Editing a minibinder against a bacterial lipocalin-like protein

The target is a bacterial lipocalin-like domain-containing protein, and the sequence used here may be just one domain of it. The binding site is a stretch of beta strands, rich in aromatic and aliphatic side chains and bordered by loops.

Target sequence: MSSSSSQRPWAGFLGTWVLIPESCNYEQGLPPRAGRYVISEAEGRLTFTIDWVDAAGASHQVTFSGIPDGEPARFAGGELADALAVSVPSARRLDSVAFRGGQALMFAERQLDDGGTMMRVVQQVKLPDGSRPTNVSLYRKHLPS

Starting binder, 80 residues: SAARVDLDRLERRFLERFEEYLRALGIDPSGLRARLIRYFRVDVAALEARGELSREAVEEMIASAPGNPWTLTAIAFSDR

The predicted pose of the binder on its target:
């Protein structure tokens, strides 16, 4: 039985993605030295685990999850965001929006290339002055040998 | 030139700008101060390691605060 991507449109995102550090184009902040983005699924819920080594060499990790139905869902694991919406506009695009008090605050867009082996991540933060600084990075899929 | 930068004063200015951002979002910043200080110091250390530490570089960070998306991601999705 071959499932079509229309039944699981997020399937191409599943796996381990390794940052290409020289690809980073940041309007704000310093890019990490190394990064790893793991996207997994259980029972229709996507989990994002992001590991990075910051510019000073310290290691960090965060994990968040959501059902990719486009609806904001309450989140209580952090000190800034109180809701997260995850959506899959196409088989090659996976978006998330973090909210605070009903206001969209942080945006992440994930775009696959035609071959499904490169993922471009665009992150934006909405600042009080109305600006939205944008940081872009590329990840390559870690493929089993 | 790292010895010439008054990082304590610049850190206070960074915190003031970030706390203004948090208050504009309706967030009480008092519980986040220690984490914000830690993240500021990470960014300063990164500038120093790259040979880019200067008053001007840190002031640019402050002017673009709260600009570090990894700091915001850590705060948004972790209470650590």
């Amino acid at each position: 039985m071959s499932s079509s991507s229309s039944q699981r449109p997020w399937a191409g995102f599943l796996g381990t993605w390794v940052l290409i550090p020289e690809s980073c184009n940041y309007e704000q902040g310093l890019p990490p030295r190394a990064g790893r983005y793991v996207i997994s699924e259980a029972e229709g819920r996507l989990t994002f685990t992001i590991d990075w080594v910051d510019a000073a060499g310290a290691s960090h990790q965060v994990t968040f999850s959501g059902i990719p139905d486009g609806e904001p869902a309450r989140f209580a694991g952090g000190e800034l965001a109180d809701a997260l919406a995850v959506s899959v506009p196409s088989a090659r695009r996976l978006d998330s929006v973090a909210f605070r008090g009903g206001q969209a605050l942080m945006f992440a867009e994930r775009q696959l290339d035609d071959g499904g082996t490169m993922m471009r991540v665009v992150q934006q933060v909405k600042l009080p002055d109305g600006s939205r600084p944008t940081n872009v990075s590329l990840y390559r899929k870690h493929l089993p040998s | 030139s790292a010895a010439r930068v008054d990082l304590d004063r610049l850190e206070r200015r960074f915190l003031e700008r970030f706390e203004e951002y948090l208050r504009a979002l309706g967030i009480d910043p008092s519980g986040l101060r220690a984490r914000l200080i830690r993240y500021f110091r990470v960014d300063v250390a990164a500038l120093e390691a790259r040979g880019e530490l200067s008053r001007e570089a840190v002031e640019e960070m402050i002017a673009s605060a709260p600009g570090n998306p990894w700091t915001l991601t850590a705060i948004a999705f972790s209470d650590r």

Nothing here is measured: the structures and outcomes alike are computed predictions.

At the start, the binder's fourth helix lies against the strands. Its Trp70 sits among target Tyr26, Pro32, Ile50 and Trp52, its Leu72 meets target Met106 and Val125, and its Phe77 meets target Phe64 and Phe75. The other helices reach the rim of the site. Each mutant is made from the best design so far, called the incumbent, and compared with it.

The first mutant combines I27L and L32F. Binder Ile27, in a loop, rests on target Leu80 and Arg100, while Leu32, in helix 2, touches target Glu79. The binder bearing both edits is predicted to engage the target about as tightly as the incumbent does. Both new side chains keep the old partners, which suggests that these positions tolerate modest changes in hydrophobic shape. Neither edit is kept.

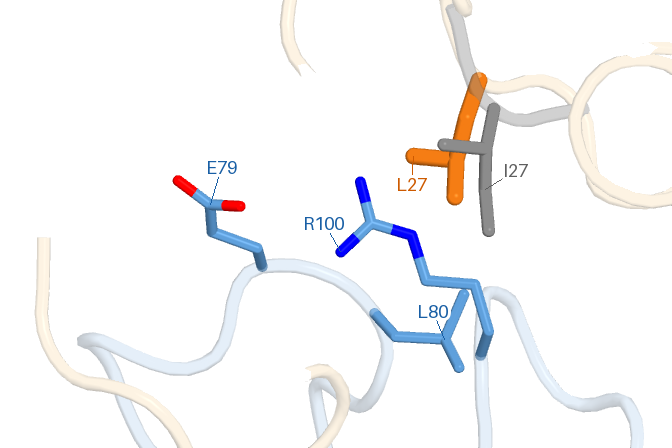
The I27L site near target Glu79, Leu80 and Arg100, with the old side chain gray, the new one orange and target residues blue. Each close-up shows one of several predicted models, with close polar atoms joined by dashes; some don't hold up in repeat predictions, and the text doesn't count them.

P66V changes a binder loop proline that only grazes target Gln28 and Leu127. Taken alone, this mutant is expected to bind far more tightly than the incumbent. The valine finds no lasting partner, but binder Leu25 now reaches target Val125, binder Leu32 reaches target Leu80, and binder Tyr39 hydrogen-bonds to target Asp54. Binder Ile75 loses its backbone hydrogen bonds to the target. Proline restricts the backbone, so replacing it may let the whole binder settle differently. P66V is carried forward.

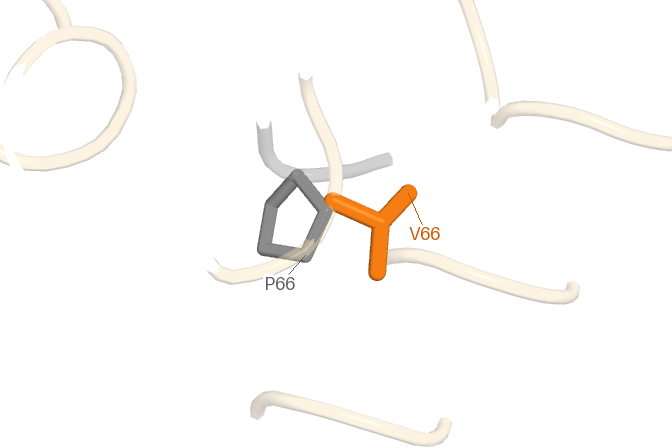
The P66V site, with the old binder laid onto the new pose and no target residue near enough to draw.

I75D puts an aspartate in binder helix 4, where isoleucine leans on target Leu80. Given this edit, the model would expect greatly diminished binding. The mutant cannot be placed reliably on the target, so it offers no contacts to interpret. A plausible cause is the cost of stripping water from a carboxylate beside a leucine, which cannot compensate the charge. Ile75 stays.

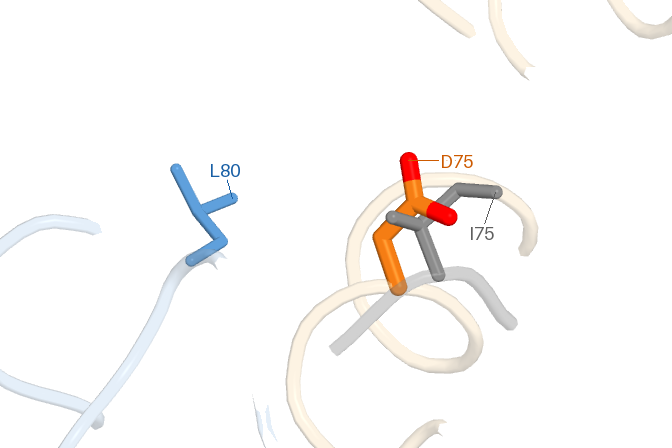
The I75D edit beside target Leu80.

D43Y replaces a binder helix 2 aspartate that touches target Ala56, hydrogen-bonds to target His60 and lies near the like charge of target Asp54. In the model, D43Y likely disfavors complex formation. Tyrosine still bonds to His60 and also packs against it, but binder Tyr21, Ile27 and Tyr39 each lose a contact. Despite gains elsewhere, accommodating the ring may cost more than relieving the repulsion saves. The edit is dropped.

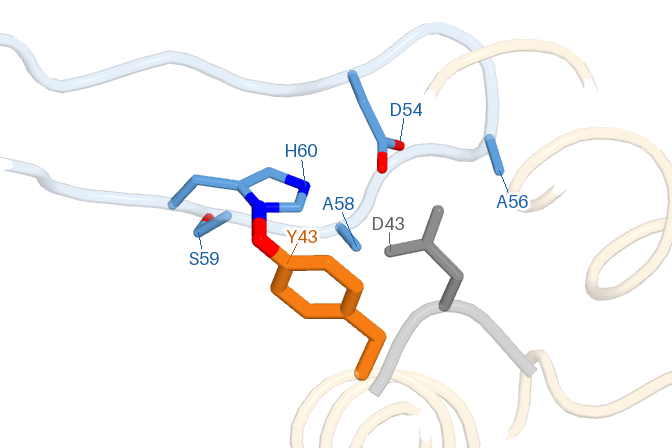
The D43Y edit with target Asp54, Ala56 and His60.

E52L alters a binder loop glutamate that just brushes target Arg33. Its predicted status is affinity roughly retained from the incumbent. Leucine makes no persistent contact, so the position probably contributes little to the interface. The incumbent stands.

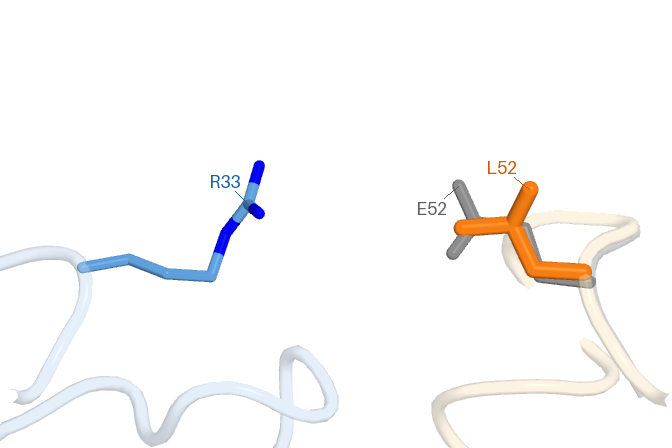
The E52L edit near target Arg33.

L47R brings a charge to binder helix 2, where leucine rests on target Ala56. The binder bearing L47R is predicted to engage the target far less tightly than the incumbent does. Arginine forms a salt bridge with target Asp54 and a hydrogen bond to the Ala56 backbone. However, binder Tyr39 loses its bond to Asp54, binder Arg35 its salt bridge to target Glu79, and binder Ile27 its contact with target Leu80. An attractive local pairing seems to come at the expense of the wider fit, and the edit is discarded.

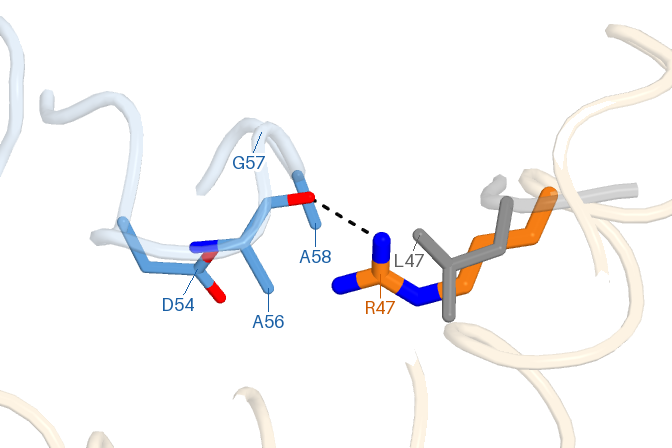
The L47R edit with target Asp54, Ala56, Gly57 and Ala58, the old binder laid onto the new pose.

A24W and L25W enlarge neighbors in binder helix 1. Ala24 lightly touches target Pro128, and Leu25 lies against target Val125 and Leu127. Taken as a pair, these edits may well make modelled binding far weaker than the incumbent's. No dependable pose emerges. Adjacent tryptophans could crowd this target loop, though this mutant cannot separate their effects. The pair is set aside.

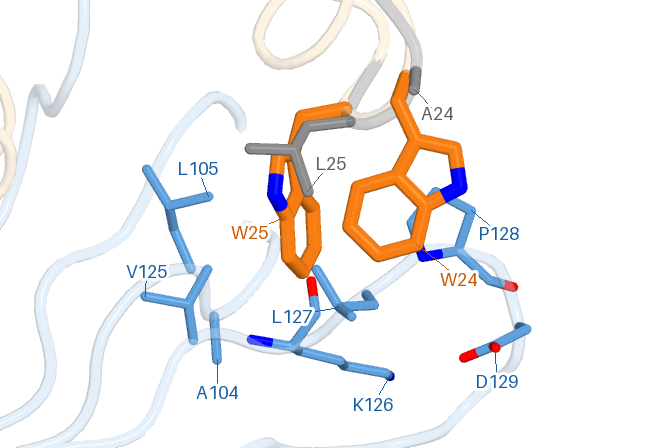
The A24W and L25W edits near target Val125, Lys126, Leu127 and Pro128, the mutant laid onto the earlier design's pose.

The next mutant pairs L25W with L47F, replacing the binder leucines that contact target Val125 and Leu127, and target Ala56, respectively. Given these edits, the model would expect improved binding. Trp25 spreads over target Lys126, Leu127 and Pro128 and hydrogen-bonds to the Lys126 backbone, while Phe47 stays on Ala56. An indole offers a broad face and a hydrogen-bond donor, which may suit an exposed loop, but neither edit can take the credit alone. The result also makes A24W the likelier problem in the previous mutant. Both L25W and L47F join the incumbent.

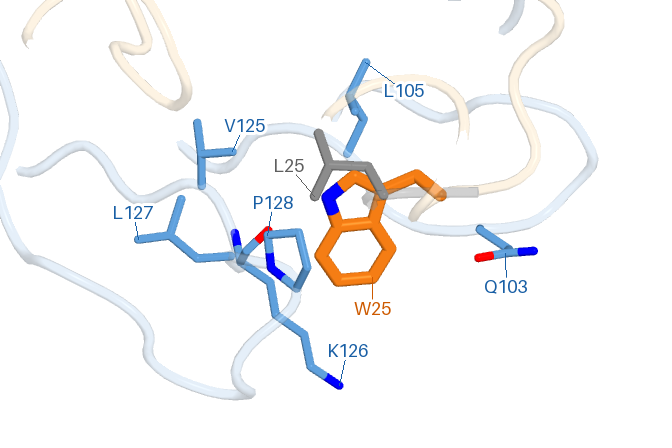
The L25W edit with target Gln103, Lys126, Leu127 and Pro128.

G31S and L32Y sit in binder helix 2, where Gly31 skims target Glu79 and Leu32 contacts target Glu79 and Leu80. The pair is predicted to strongly disfavor complex formation. Tyrosine keeps those contacts and adds hydrogen bonds to both residues' backbones, while serine finds no steady partner. Elsewhere, binder Ile75 leaves target Leu80 and binder Ser64 loses its bond to target Leu30. The hydroxyl may disturb packing around Leu80, or the glycine's flexibility may matter. Neither edit is kept.

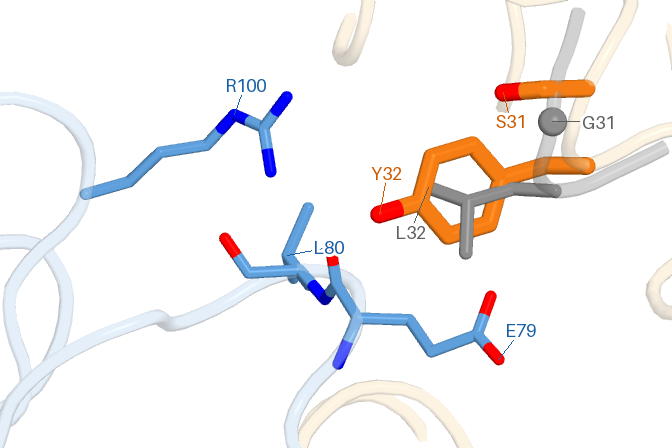
The G31S and L32Y edits with target Glu79, Leu80 and Arg100.

I75L comes with R80A. Binder Ile75 contacts target Leu80, and the binder's terminal Arg80 touches target Gly77 and hydrogen-bonds to its backbone. The computed status is affinity diminished versus the incumbent. Leu75 hardly reaches target Leu80, and the alanine holds no stable contact. Either loss could explain the decline, and both edits are dropped.

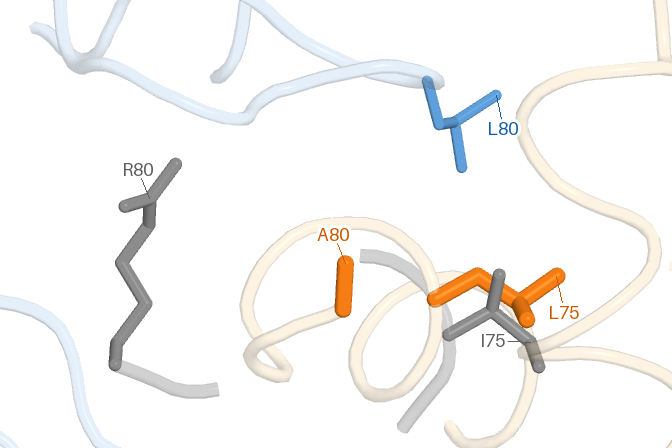
The I75L and R80A edits with target Leu80, the old binder laid onto the new pose.

W70H shrinks the binder tryptophan that nestles among target Tyr26, Pro32, Ile50, Trp52 and Gln123, hydrogen-bonding to Tyr26 and Gln123. The binder bearing W70H is expected to engage the target less tightly than the incumbent does. Histidine keeps the Tyr26 bond but no longer reaches Ile50 or Gln123. The smaller, more polar ring probably underfills the pocket, so Trp70 stays.

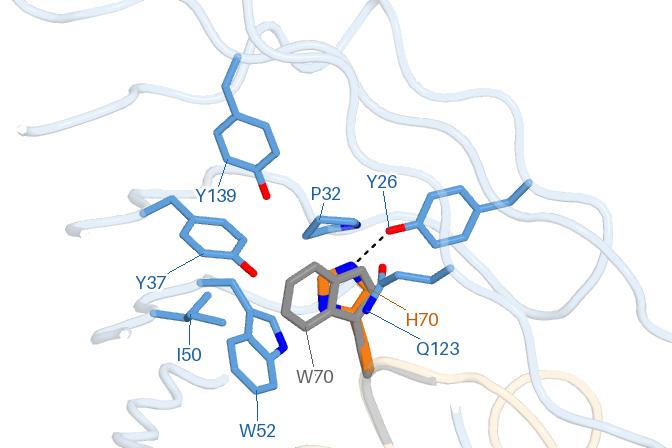
The W70H edit among target Tyr26, Pro32, Ile50, Trp52 and Gln123.

I75W swaps the binder isoleucine on target Leu80 for a large aromatic residue. Taken alone, this mutant may well bind far less tightly than the incumbent, according to the prediction. Tryptophan contacts target Glu79 and Leu80 and gains a backbone hydrogen bond, but binder Leu32 comes off Leu80 and binder Ser64 comes off target Leu30. Together with the aspartate and leucine results, this suggests that the position needs isoleucine's compact, branched shape as well as its hydrophobicity. The incumbent stands.

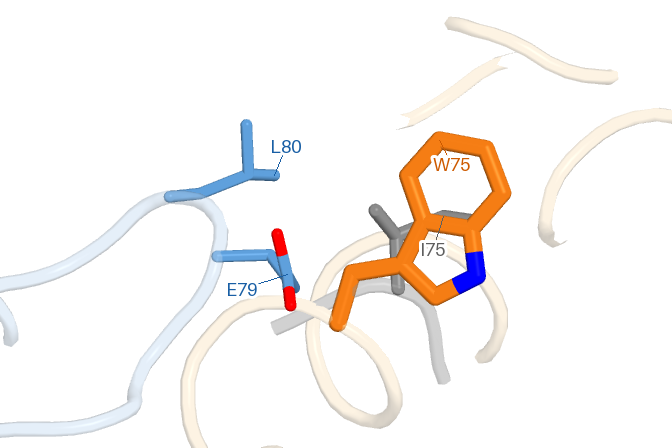
The I75W edit beside target Glu79 and Leu80.

L22M changes a binder helix 1 leucine that scarcely meets target Leu80. Given L22M, the model would expect sharply diminished binding. Methionine touches Leu80 just as lightly, while binder Leu32 loses that partner and binder Asp43 and Ala46 lose target Ala56. The local contacts do not explain so large an effect; perhaps Leu22 helps hold the binder's helices in register. The edit is dropped.

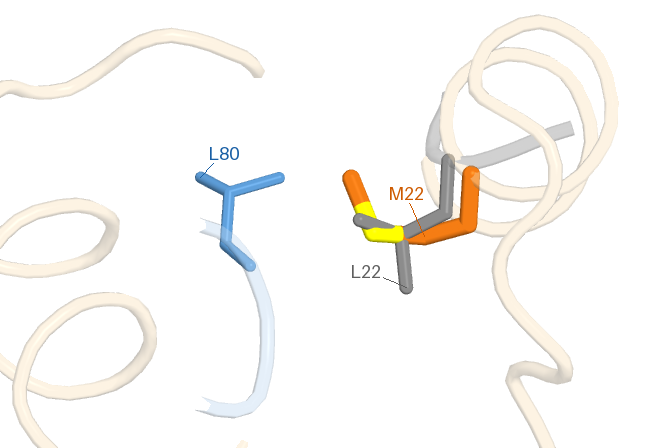
The L22M edit near target Leu80.

V42K lengthens a binder helix 2 residue that is only marginally in contact with target Ala58. In the model, V42K likely favors complex formation. Lysine lies against Ala58 and hydrogen-bonds to the backbone of target Ser59, although binder Thr73 loses contact with target Trp52. The long chain and polar tip apparently span a gap that valine cannot. V42K is carried forward.

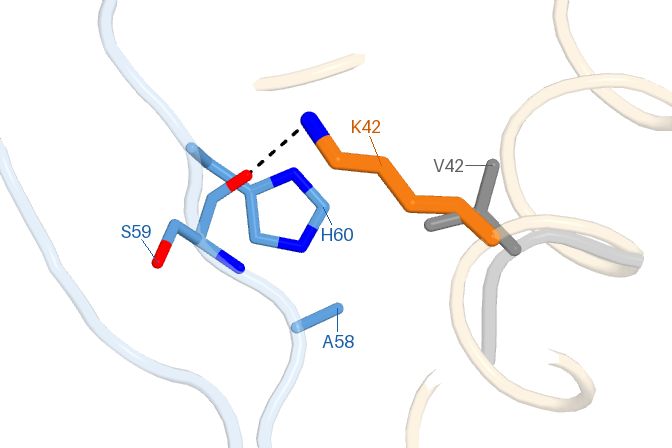
The V42K edit with target Ala58, Ser59 and His60.

R80M edits the binder's terminal arginine, which in this incumbent merely grazes target Thr63. The predicted status is affinity about retained. Methionine makes no lasting contact, so arginine seems dispensable here. That hints that I75L drove the decline seen alongside R80A, though the arginine had different contacts then. R80M is not adopted.

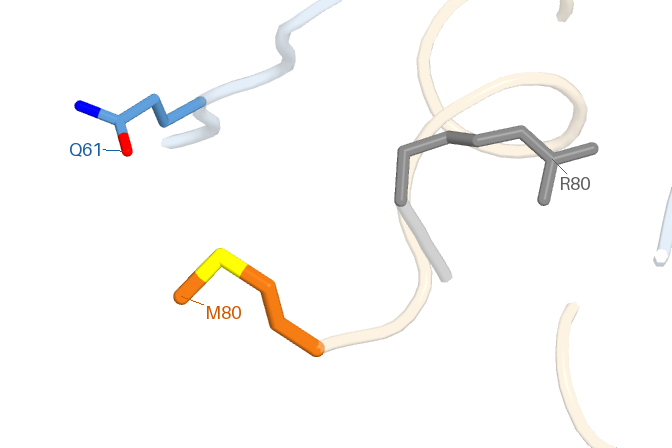
The R80M edit near target Gln61, the old binder laid onto the new pose.

I27D places an acid where binder Ile27 rests on target Arg100. The binder bearing I27D is predicted to engage the target less tightly than the incumbent does. Aspartate keeps the contact and forms a salt bridge with Arg100, but that may not repay the cost of desolvating the charge. The earlier tolerance of leucine also fits a preference for a hydrophobic side chain. Ile27 stays.

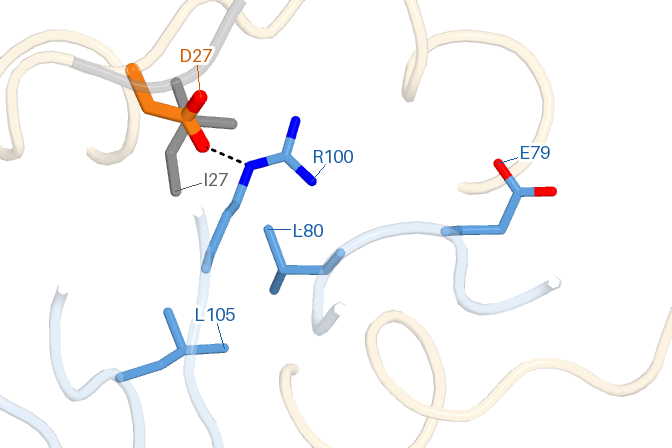
The I27D edit with target Glu79, Leu80, Arg100 and Leu105.

The best design overall carries L25W, V42K, L47F and P66V. It is predicted to bind far better than the starting binder, and its interface is modelled with confidence.

Final binder: SAARVDLDRLERRFLERFEEYLRAWGIDPSGLRARLIRYFRKDVAAFEARGELSREAVEEMIASAVGNPWTLTAIAFSDR

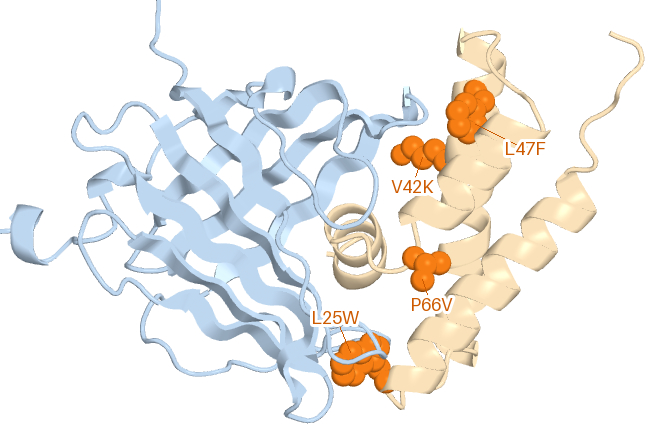
The whole final complex, with the target pale blue, the binder pale orange and side chains that differ from the start as orange spheres.

The predictions favor a binder that lays a hydrophobic helix across this target's strands. Binder Trp70 fills the pocket by target Tyr26 and Trp52, and binder Ile75 fits against target Leu80. Binder Pro69, Leu72 and Phe77 extend that face, although no edit tests them. At the rim, the favored design has Trp25 on the target's Lys126 to Pro128 loop together with Phe47 on target Ala56, and Lys42 reaching the target's Ser59 backbone. It also has valine instead of proline at binder position 66, leucine at 22, a small residue at 24, and hydrophobic side chains at 27 and 32.

The predictions discourage the charges tried at binder positions 27, 47 and 75, a smaller ring at 70, and bulky aromatics at 43, 75 and probably 24. They also caution against trusting a new salt bridge or hydrogen bond before checking whether packing around target Leu80 and the rest of the rim survives.